# Nanobody substitutions against an archaeal winged helix-turn-helix protein

The binder covered a mostly helical surface of its target, an archaeal winged helix-turn-helix domain-containing protein, where hydrophobic side chains lay among charged ones. The binder was a 115-residue nanobody (VHH), numbered here sequentially rather than by an antibody scheme. All structures and binding effects below came from prediction, not measurement.

Target sequence: MGTDRDRVWAGVLRVSNEQAGFSIEEISRVCEELFGEDAPSRDTIDDTVATMIEWNVLESFGFNGGVTYYIRNDEDINP

Starting nanobody: QVQLQESGGGLVQAGGSLRLSCAASGSISGLFLLTWYRQAPGKQREWVATMLPGLSPLYASSVEGRFTLSRDNAKNTVYLQMNSLKPEDTAVYYCNLDQIGGEYWGQGTQVTVSS

This is the structural model for those sequences.
Amino acid sequence: MGTDRDRVWAGVLRVSNEQAGFSIEEISRVCEELFGEDAPSRDTIDDTVATMIEWNVLESFGFNGGVTYYIRNDEDINP
Amino acid sequence: QVQLQESGGGLVQAGGSLRLSCAASGSISGLFLLTWYRQAPGKQREWVATMLPGLSPLYASSVEGRFTLSRDNAKNTVYLQMNSLKPEDTAVYYCNLDQIGGEYWGQGTQVTVSS
């Protein structure tokens, strides 16, 4: 994972430190706060989150209206 | 609460090296982000480098290959080794810690690189 995907990971960690569940838009906002002009693109965020779901690093949940929220899995996964 | 103290700044000739320290006091979680930023007079604050659990440190393209983050867990201190310094590296350097429970900033340490 080069520079851009690792920046998405940093954004996910930061937002997960502040909130249990979070959206793509919140990951994007946190990446902009962290990295400014070096923030990853929305496409990179979308692709990296998809990979994180595949690796079971994130779990996804849907709500009414189709907004998807994520939580980060760690070694102490919620039952 | 966490308090951060930067140190190690100073005046150095171009091509020289400095090591900045960010010492943390208080309760640090295992899932923290520690970020160095810098700000030169009249400019916006610029991201420099981030240390995070489970991954190699991240560096801005302007410093990659010249700056290295490292950590001493026994002292709760993160270091920024700055080699091959250039006049454009002149700035006040700030450390930022983000963890569950809060975000914290140090006071900054001045780095001045003369040509």

At the start, binder Leu33 in CDR1 lay against target Ala10, Leu13 and Arg14. CDR2 covered target Asp6, Arg7, Trp9, Ala10 and Leu13, while CDR3 met target Arg14 and Asn17. Framework residues reached target Leu34, Phe35 and Asp38. Each variant was made from the best design so far, called the parent sequence.

## 1. L55R+L58V

Computed for L55R+L58V: far weaker binding to the target. In the parent's CDR2, Leu55 had rested on target Asp6 and Trp9, and Leu58 on target Asp6, Arg7 and Phe35. The variant could not be placed reliably, so neither substitution could be singled out, and the parent sequence stayed.

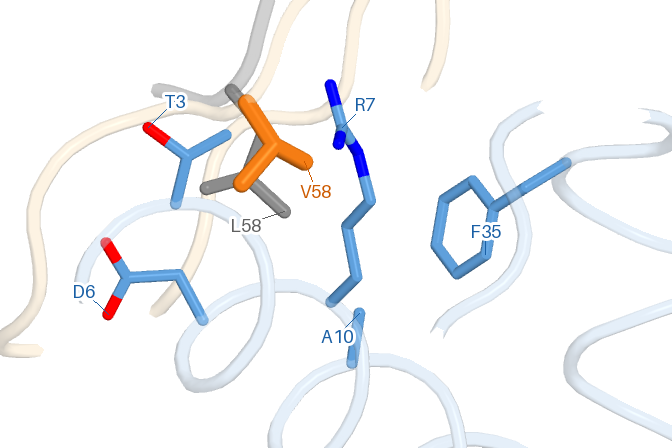
L58V near target Asp6, Arg7 and Phe35, with the old side chain gray, the new one orange and target residues blue. Here and below, any dashes link polar atoms that lie close in one sampled model; the text goes by what most predictions agree on, which may be fewer bonds.

## 2. L31I+L55R+S56P

In silico, the L31I+L55R+S56P variant's affinity improved over the parent sequence. Arg55 formed a salt bridge with target Asp6, which leucine could only rest against, and reached target Pro79. Ile31 in CDR1 lacked the old backbone hydrogen bond to target Asn17, but binder Asp98 gained a bond to that residue. Position 56 made no lasting contact before or after, though proline may have stiffened CDR2. All three substitutions were carried forward, their separate contributions unknown.

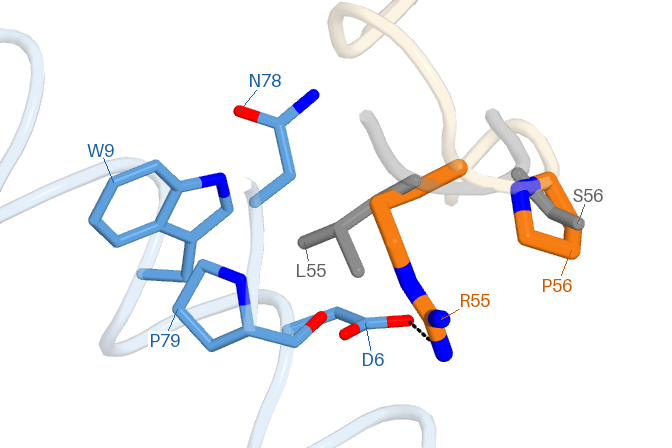
L55R and S56P near target Asp6, Trp9 and Pro79.

## 3. L33K+R55K

If edited by L33K+R55K, the binder was predicted to bind the target much less strongly. No dependable complex emerged. Lysine at 33 would have put a positive charge where leucine had fitted against target Ala10, Leu13 and the positive Arg14, a plausible mismatch. Shortening Arg55 may also have disturbed its bridge to target Asp6. Both were dropped.

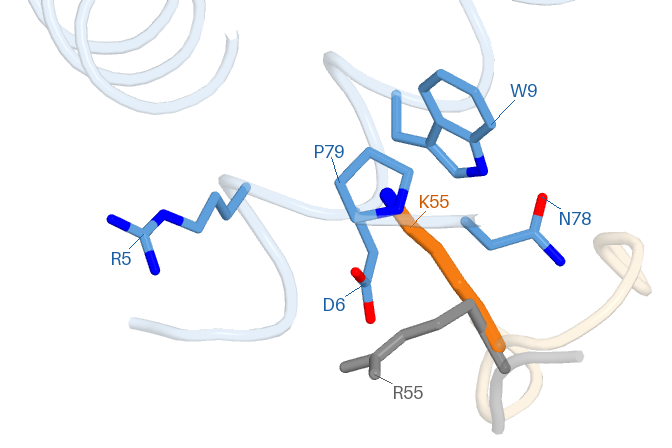
R55K near target Asp6 and Trp9, laid onto the parent's pose.

## 4. T35A+P53D+R55L

The T35A+P53D+R55L variant was built from the parent sequence and was modelled as by far the weaker binder. Its position on the target was uncertain. Binder Thr35 had made no regular contact, but Pro53 had leaned on target Leu13, an unlikely partner for aspartate. Leucine at 55 could not have kept the salt bridge to target Asp6. The parent was retained.

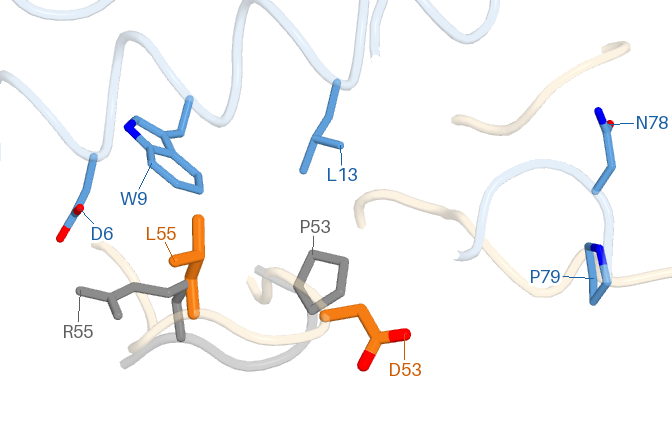
R55L and P53D near target Asp6, Trp9 and Leu13.

## 5. L58V+I100R

Assessed for binding to the target, L58V+I100R was predicted to bind more strongly than the parent sequence. In CDR3, Arg100 kept isoleucine's packing on target Asn17 and added a backbone hydrogen bond to it. It also formed a salt bridge with target Asp74, despite the nearby positive charge of target Arg72. The smaller Val58 held target Asp6 and Arg7, exchanging Thr3 and Phe35 for Gly2. Elsewhere, binder Leu52 and Arg55 settled onto target Trp9, and binder Ile31 onto target Asp74.

Both substitutions were kept. The parent now contained L55R+L58V, the pair that had fared badly in variant 1, so their effect apparently depended on the surrounding sequence.

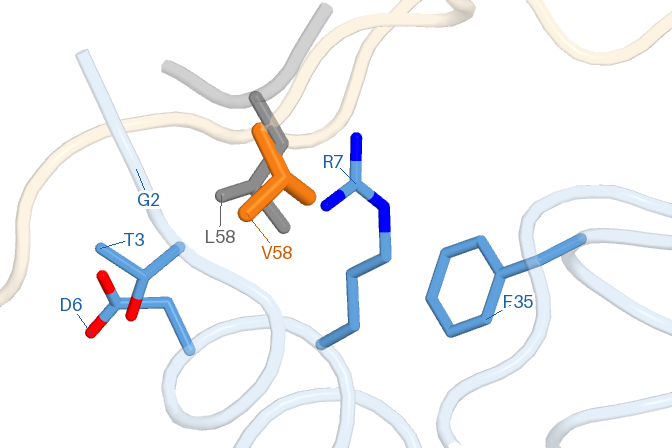
L58V near target Gly2, Asp6, Arg7 and Phe35.

## 6. T50F+N96S

In terms of predicted binding, T50F+N96S made the binder far inferior to the parent sequence. Thr50 had only grazed target Ala10, whereas Phe50 pressed against target Asp6, Arg7, Ala10 and Phe35. Meanwhile, binder Leu52 lost target Trp9 and Ala10, and binder Leu33 lost target Arg14, suggesting that the bulky ring displaced useful packing. Ser96 gave up asparagine's faint touch on target Arg14. Neither was kept.

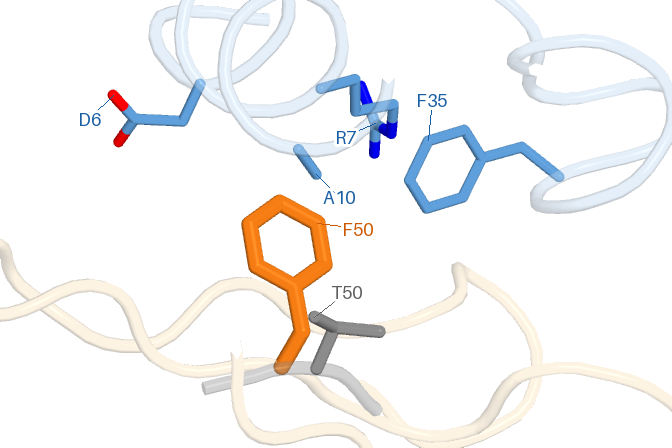
T50F near target Asp6, Arg7, Ala10 and Phe35.

## 7. R55F+P56G+R100I

Computed for R55F+P56G+R100I: much weaker binding, with no trustworthy binding geometry. The variant removed the arginines that had paired with target Asp6 and Asp74, and their hydrophobic replacements could not form salt bridges. Glycine at 56 may also have loosened CDR2. The parent sequence stood.

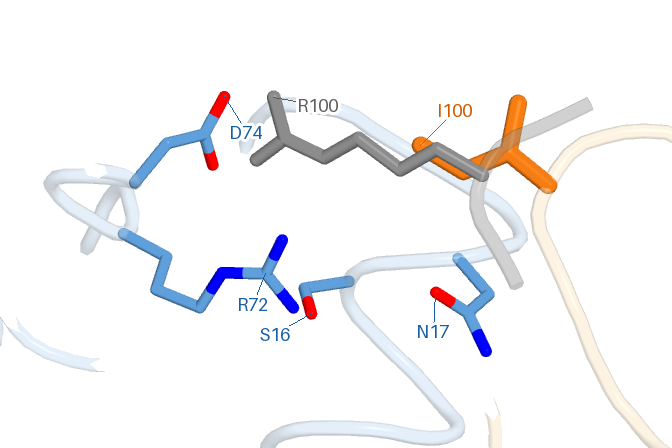
R100I near target Asn17, Arg72 and Asp74.

## 8. D98K+R100K+E103A

In silico, the D98K+R100K+E103A variant's affinity declined sharply relative to the parent sequence. Binder Asp98 had hydrogen-bonded to target Asn17, Arg100 had bridged to target Asp74, and Glu103 to target Arg14. No convincing complex was found. Removing both acids probably left CDR3 too positive for the area around target Arg14, even though it ended their like-charge approach to target Glu18. All three were discarded.

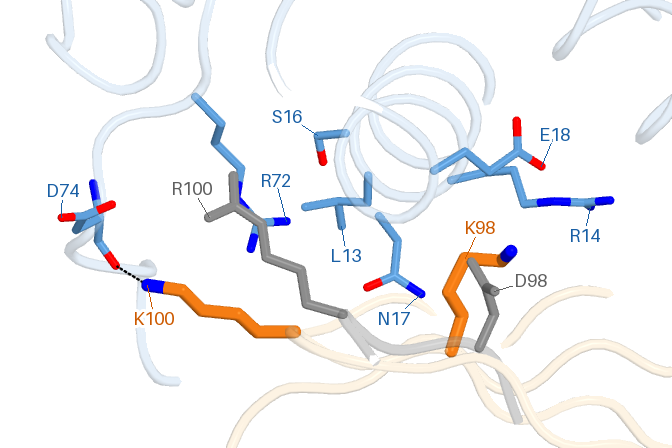
R100K and D98K near target Arg14, Asn17, Glu18 and Asp74.

## 9. V58Y+Y59I

With V58Y+Y59I, the binder was expected to bind far less strongly. Val58 had sat against target Gly2, Asp6 and Arg7, while Tyr59 had touched target Met1 and bonded through its backbone to target Arg7. Tyrosine may have been too large for position 58, but the variant had no reliable placement from which to judge. It was not adopted.

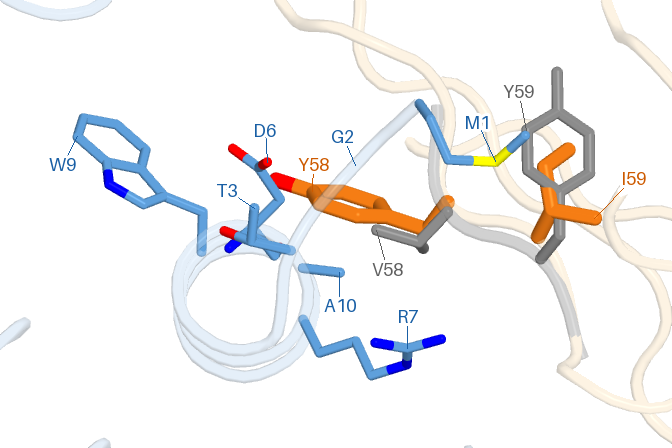
V58Y and Y59I near target Met1, Gly2, Asp6 and Arg7, laid onto the parent's pose.

## 10. I31V+R55K

Built from the parent sequence, I31V+R55K was the weaker binder in the prediction. The shorter Val31 kept target Ile77 but lost target Asp74. Lys55 still lay on target Trp9 but made no salt bridge with target Asp6, so positive charge alone seemed unable to replace arginine's longer, forked side chain. Either loss could have mattered, and the parent stayed.

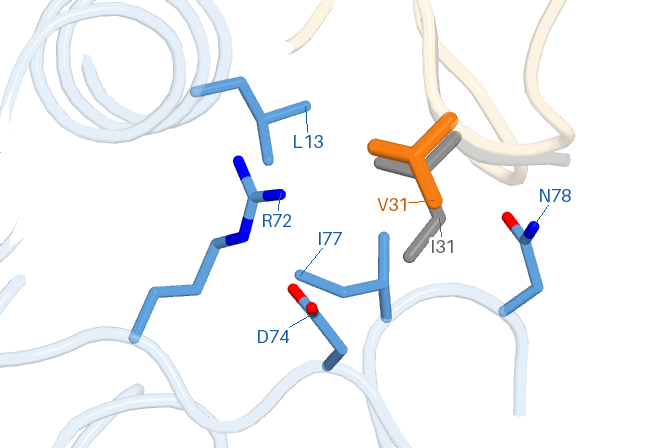
I31V near target Asp74 and Ile77.

## 11. P57M+E103D

Assessed computationally, P57M+E103D bound about as strongly as the parent sequence. Met57 kept proline's hydrogen bond to target Gly2, which joined backbone to backbone and so needed no particular side chain. Asp103, though shorter than glutamate, preserved the salt bridge to target Arg14. The parent was left unchanged.

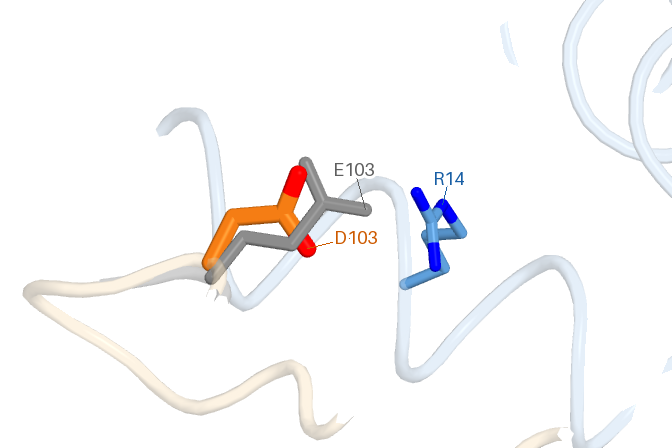
E103D beside target Arg14.

## 12. I31H+R100S

By prediction, I31H+R100S left the binder far inferior to the parent sequence. His31 retained target Ile77 but not target Asp74. Ser100 kept the backbone hydrogen bond to target Asn17, losing both the packing there and the salt bridge to target Asp74. Serine was probably too short for this site, although the two effects were not separated. Neither went forward.

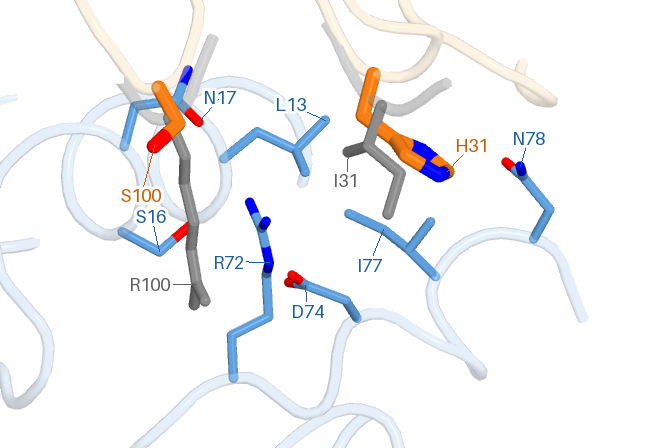
I31H and R100S near target Asn17, Asp74 and Ile77.

## 13. R55I+P56G

Computed for R55I+P56G: much weaker binding to the target. Ile55 lay against target Asp6 and Trp9 without a salt bridge, and Gly56 only brushed Asp6. Binder residues 57 to 59 lost their contacts with target Met1 and Gly2, consistent with a more flexible CDR2 slipping off the target's N-terminus. The parent was kept.

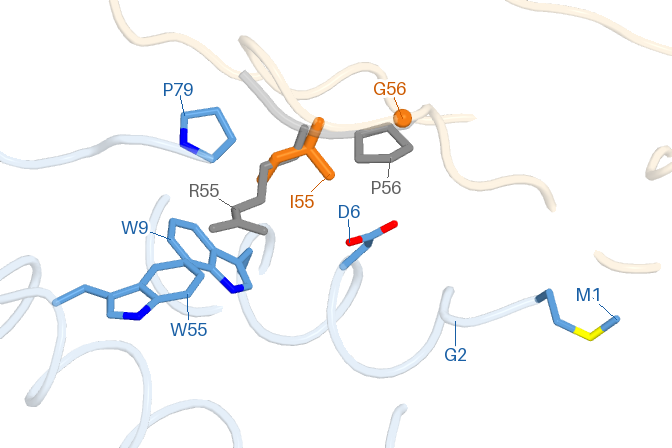
R55I and P56G near target Met1, Gly2, Asp6 and Trp9.

## 14. Q99D+G101S

In silico, the Q99D+G101S variant's affinity fell far below that of the parent sequence. Both CDR3 positions had only skimmed target Asn17; Asp99 still did, and Ser101 no longer did. Those small changes hardly explained the result. However, binder Arg100, between them, lost its backbone hydrogen bond to target Asn17, and Ile31 lost target Asp74, hinting at an altered loop shape. Both substitutions were dropped.

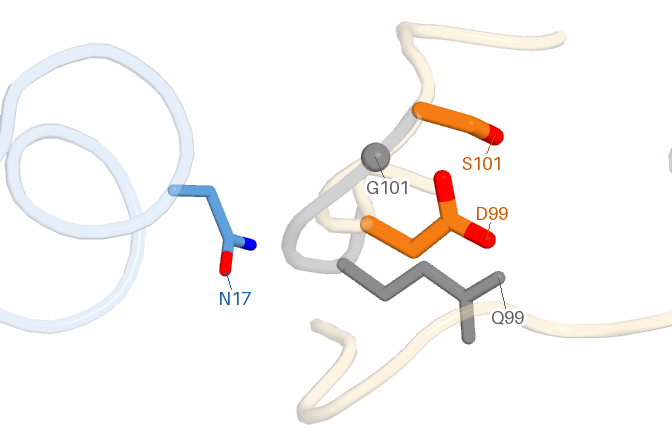
Q99D and G101S near target Asn17.

## 15. G54D+P57T

If edited by G54D+P57T, the binder was predicted to bind more strongly. Gly54 had lightly touched target Pro79, while Asp54 had no persistent partner. Thr57 preserved the backbone bond to target Gly2, and neighboring binder Pro56 gained packing on target Asp6. The direct contacts did not account for the gain, which may have reflected a better-seated CDR2.

Both were carried forward. In this new parent, Arg100 hydrogen-bonded to the backbone of target Ser16 and no longer showed a salt bridge to target Asp74.

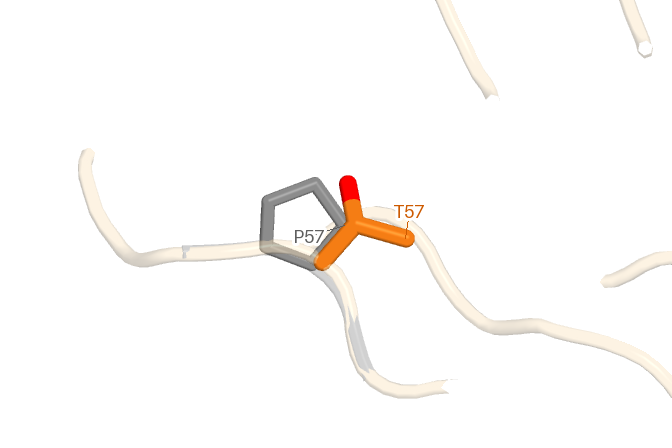
P57T, with no target residue close enough to be drawn.

## 16. L33N+T50P+G101P

The L33N+T50P+G101P variant, built from the new parent, was modelled as much the weaker binder and had no well-defined place on the target. Polar asparagine would have poorly replaced Leu33 against target Ala10, Leu13 and Arg14. Binder Thr50 and Gly101 had made only glancing contacts, but prolines there could have distorted the backbone. None was retained.

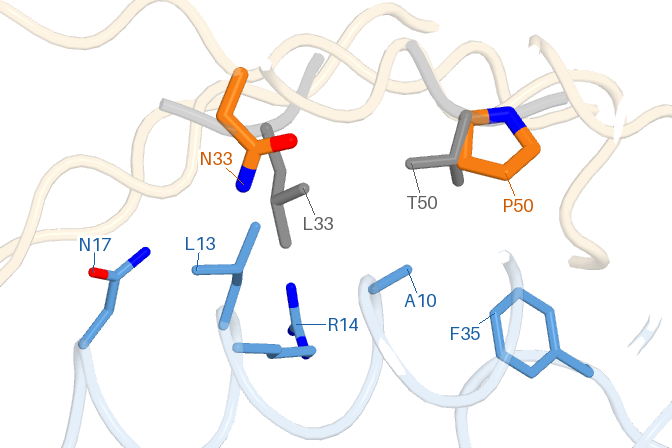
L33N and T50P near target Ala10, Leu13, Arg14 and Phe35, laid onto the parent's pose.

## 17. L52A+R100M

When its binding was modelled, L52A+R100M bound far less strongly than the parent sequence. Ala52 lost leucine's packing on target Trp9 and Ala10, and adjacent Pro53 came off target Leu13. Met100 was long but made neither of arginine's hydrogen bonds to target Ser16 and Asn17. Both CDR2 and CDR3 seemed to lose their hold, and the parent stayed.

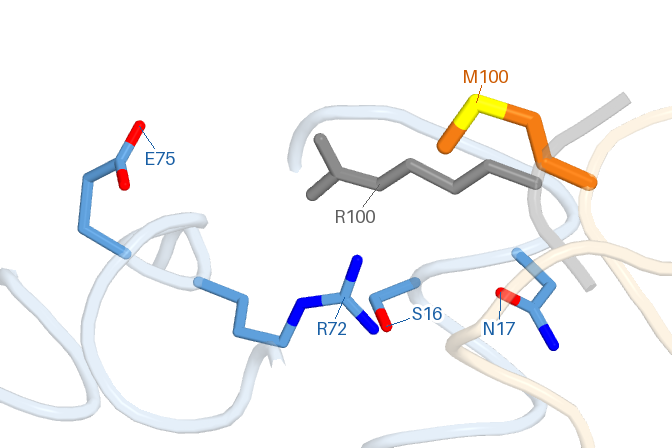
R100M near target Ser16, Asn17 and Arg72.

## 18. R55G+Q99G

In terms of computed binding, R55G+Q99G made the binder far inferior to the parent sequence. Without a side chain, Gly55 lost both the salt bridge to target Asp6 and the packing on target Trp9. Gly99 still grazed target Asn17, but binder Arg100 lost its backbone bond there, as in the other variant that replaced Gln99. Neither was adopted.

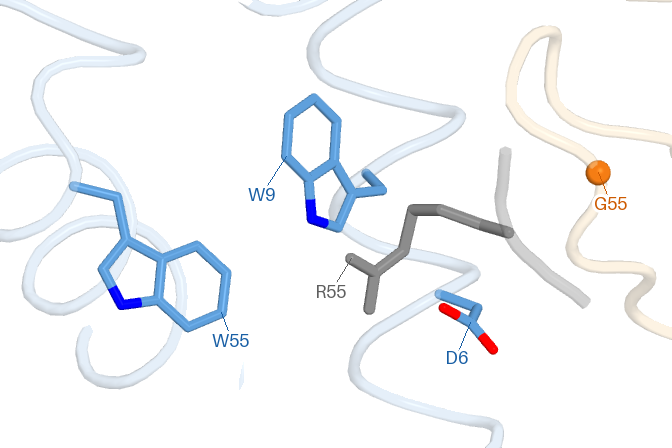
R55G near target Asp6 and Trp9.

## 19. R55H+Y59L

Computed for R55H+Y59L: far weaker binding to the target. His55 stayed on target Trp9 but offered target Asp6 a hydrogen bond in place of a salt bridge. Leu59 kept the backbone bond to target Arg7. Histidine's usually neutral ring was a plausible cause, though the loss of tyrosine could also have contributed. The parent sequence remained.

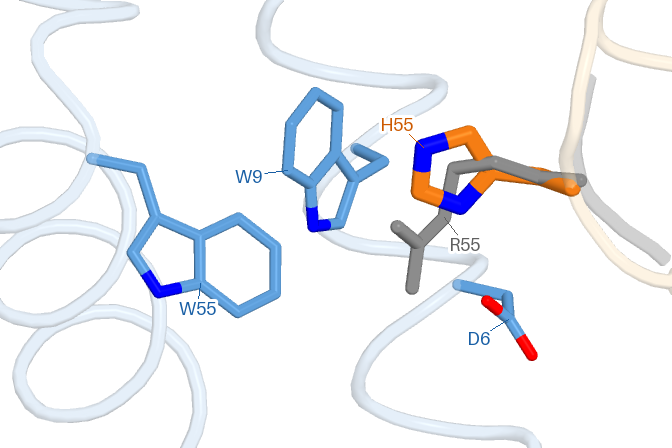
R55H near target Asp6 and Trp9.

## What the predictions favored

The best design was variant 15, carrying L31I+G54D+L55R+S56P+P57T+L58V+I100R. It had a confidently modelled interface and was predicted to bind far better than the starting nanobody.

Final sequence: QVQLQESGGGLVQAGGSLRLSCAASGSISGIFLLTWYRQAPGKQREWVATMLPDRPTVYASSVEGRFTLSRDNAKNTVYLQMNSLKPEDTAVYYCNLDQRGGEYWGQGTQVTVSS

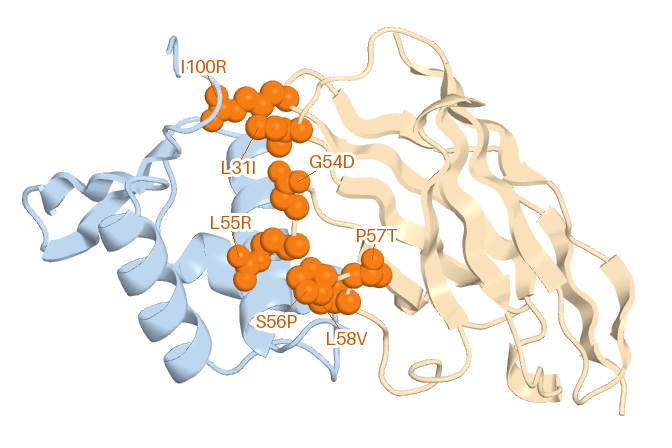
The final complex, with the target pale blue, the binder pale orange and side chains that differ from the start as orange spheres.

Substitutions always came in groups, so preferences at single positions were inferred. Along the target's first helix, the predictions favored hydrophobic binder residues: Leu33, Leu52 and Pro53 over target Trp9, Ala10 and Leu13. They also favored arginine at binder position 55, pairing with target Asp6 while lying on Trp9, and at 100, hydrogen-bonding to target Ser16 and Asn17. Every variant that replaced either arginine was predicted to be weaker.

In CDR3, the predictions favored Asp98 facing target Asn17 and an acid at 103, either glutamate or aspartate, facing target Arg14. Isoleucine at 31 reached target Asp74. Near the target's N-terminus, Pro56 and a compact Val58 suited the binder, while position 57 bonded through its backbone and accepted several side chains.

The predictions argued against polar or charged residues at binder positions 33 and 53, trimming Leu52, aromatic bulk at 50 or 58, glycine at 56, and changes to Gln99 and Gly101 on either side of Arg100.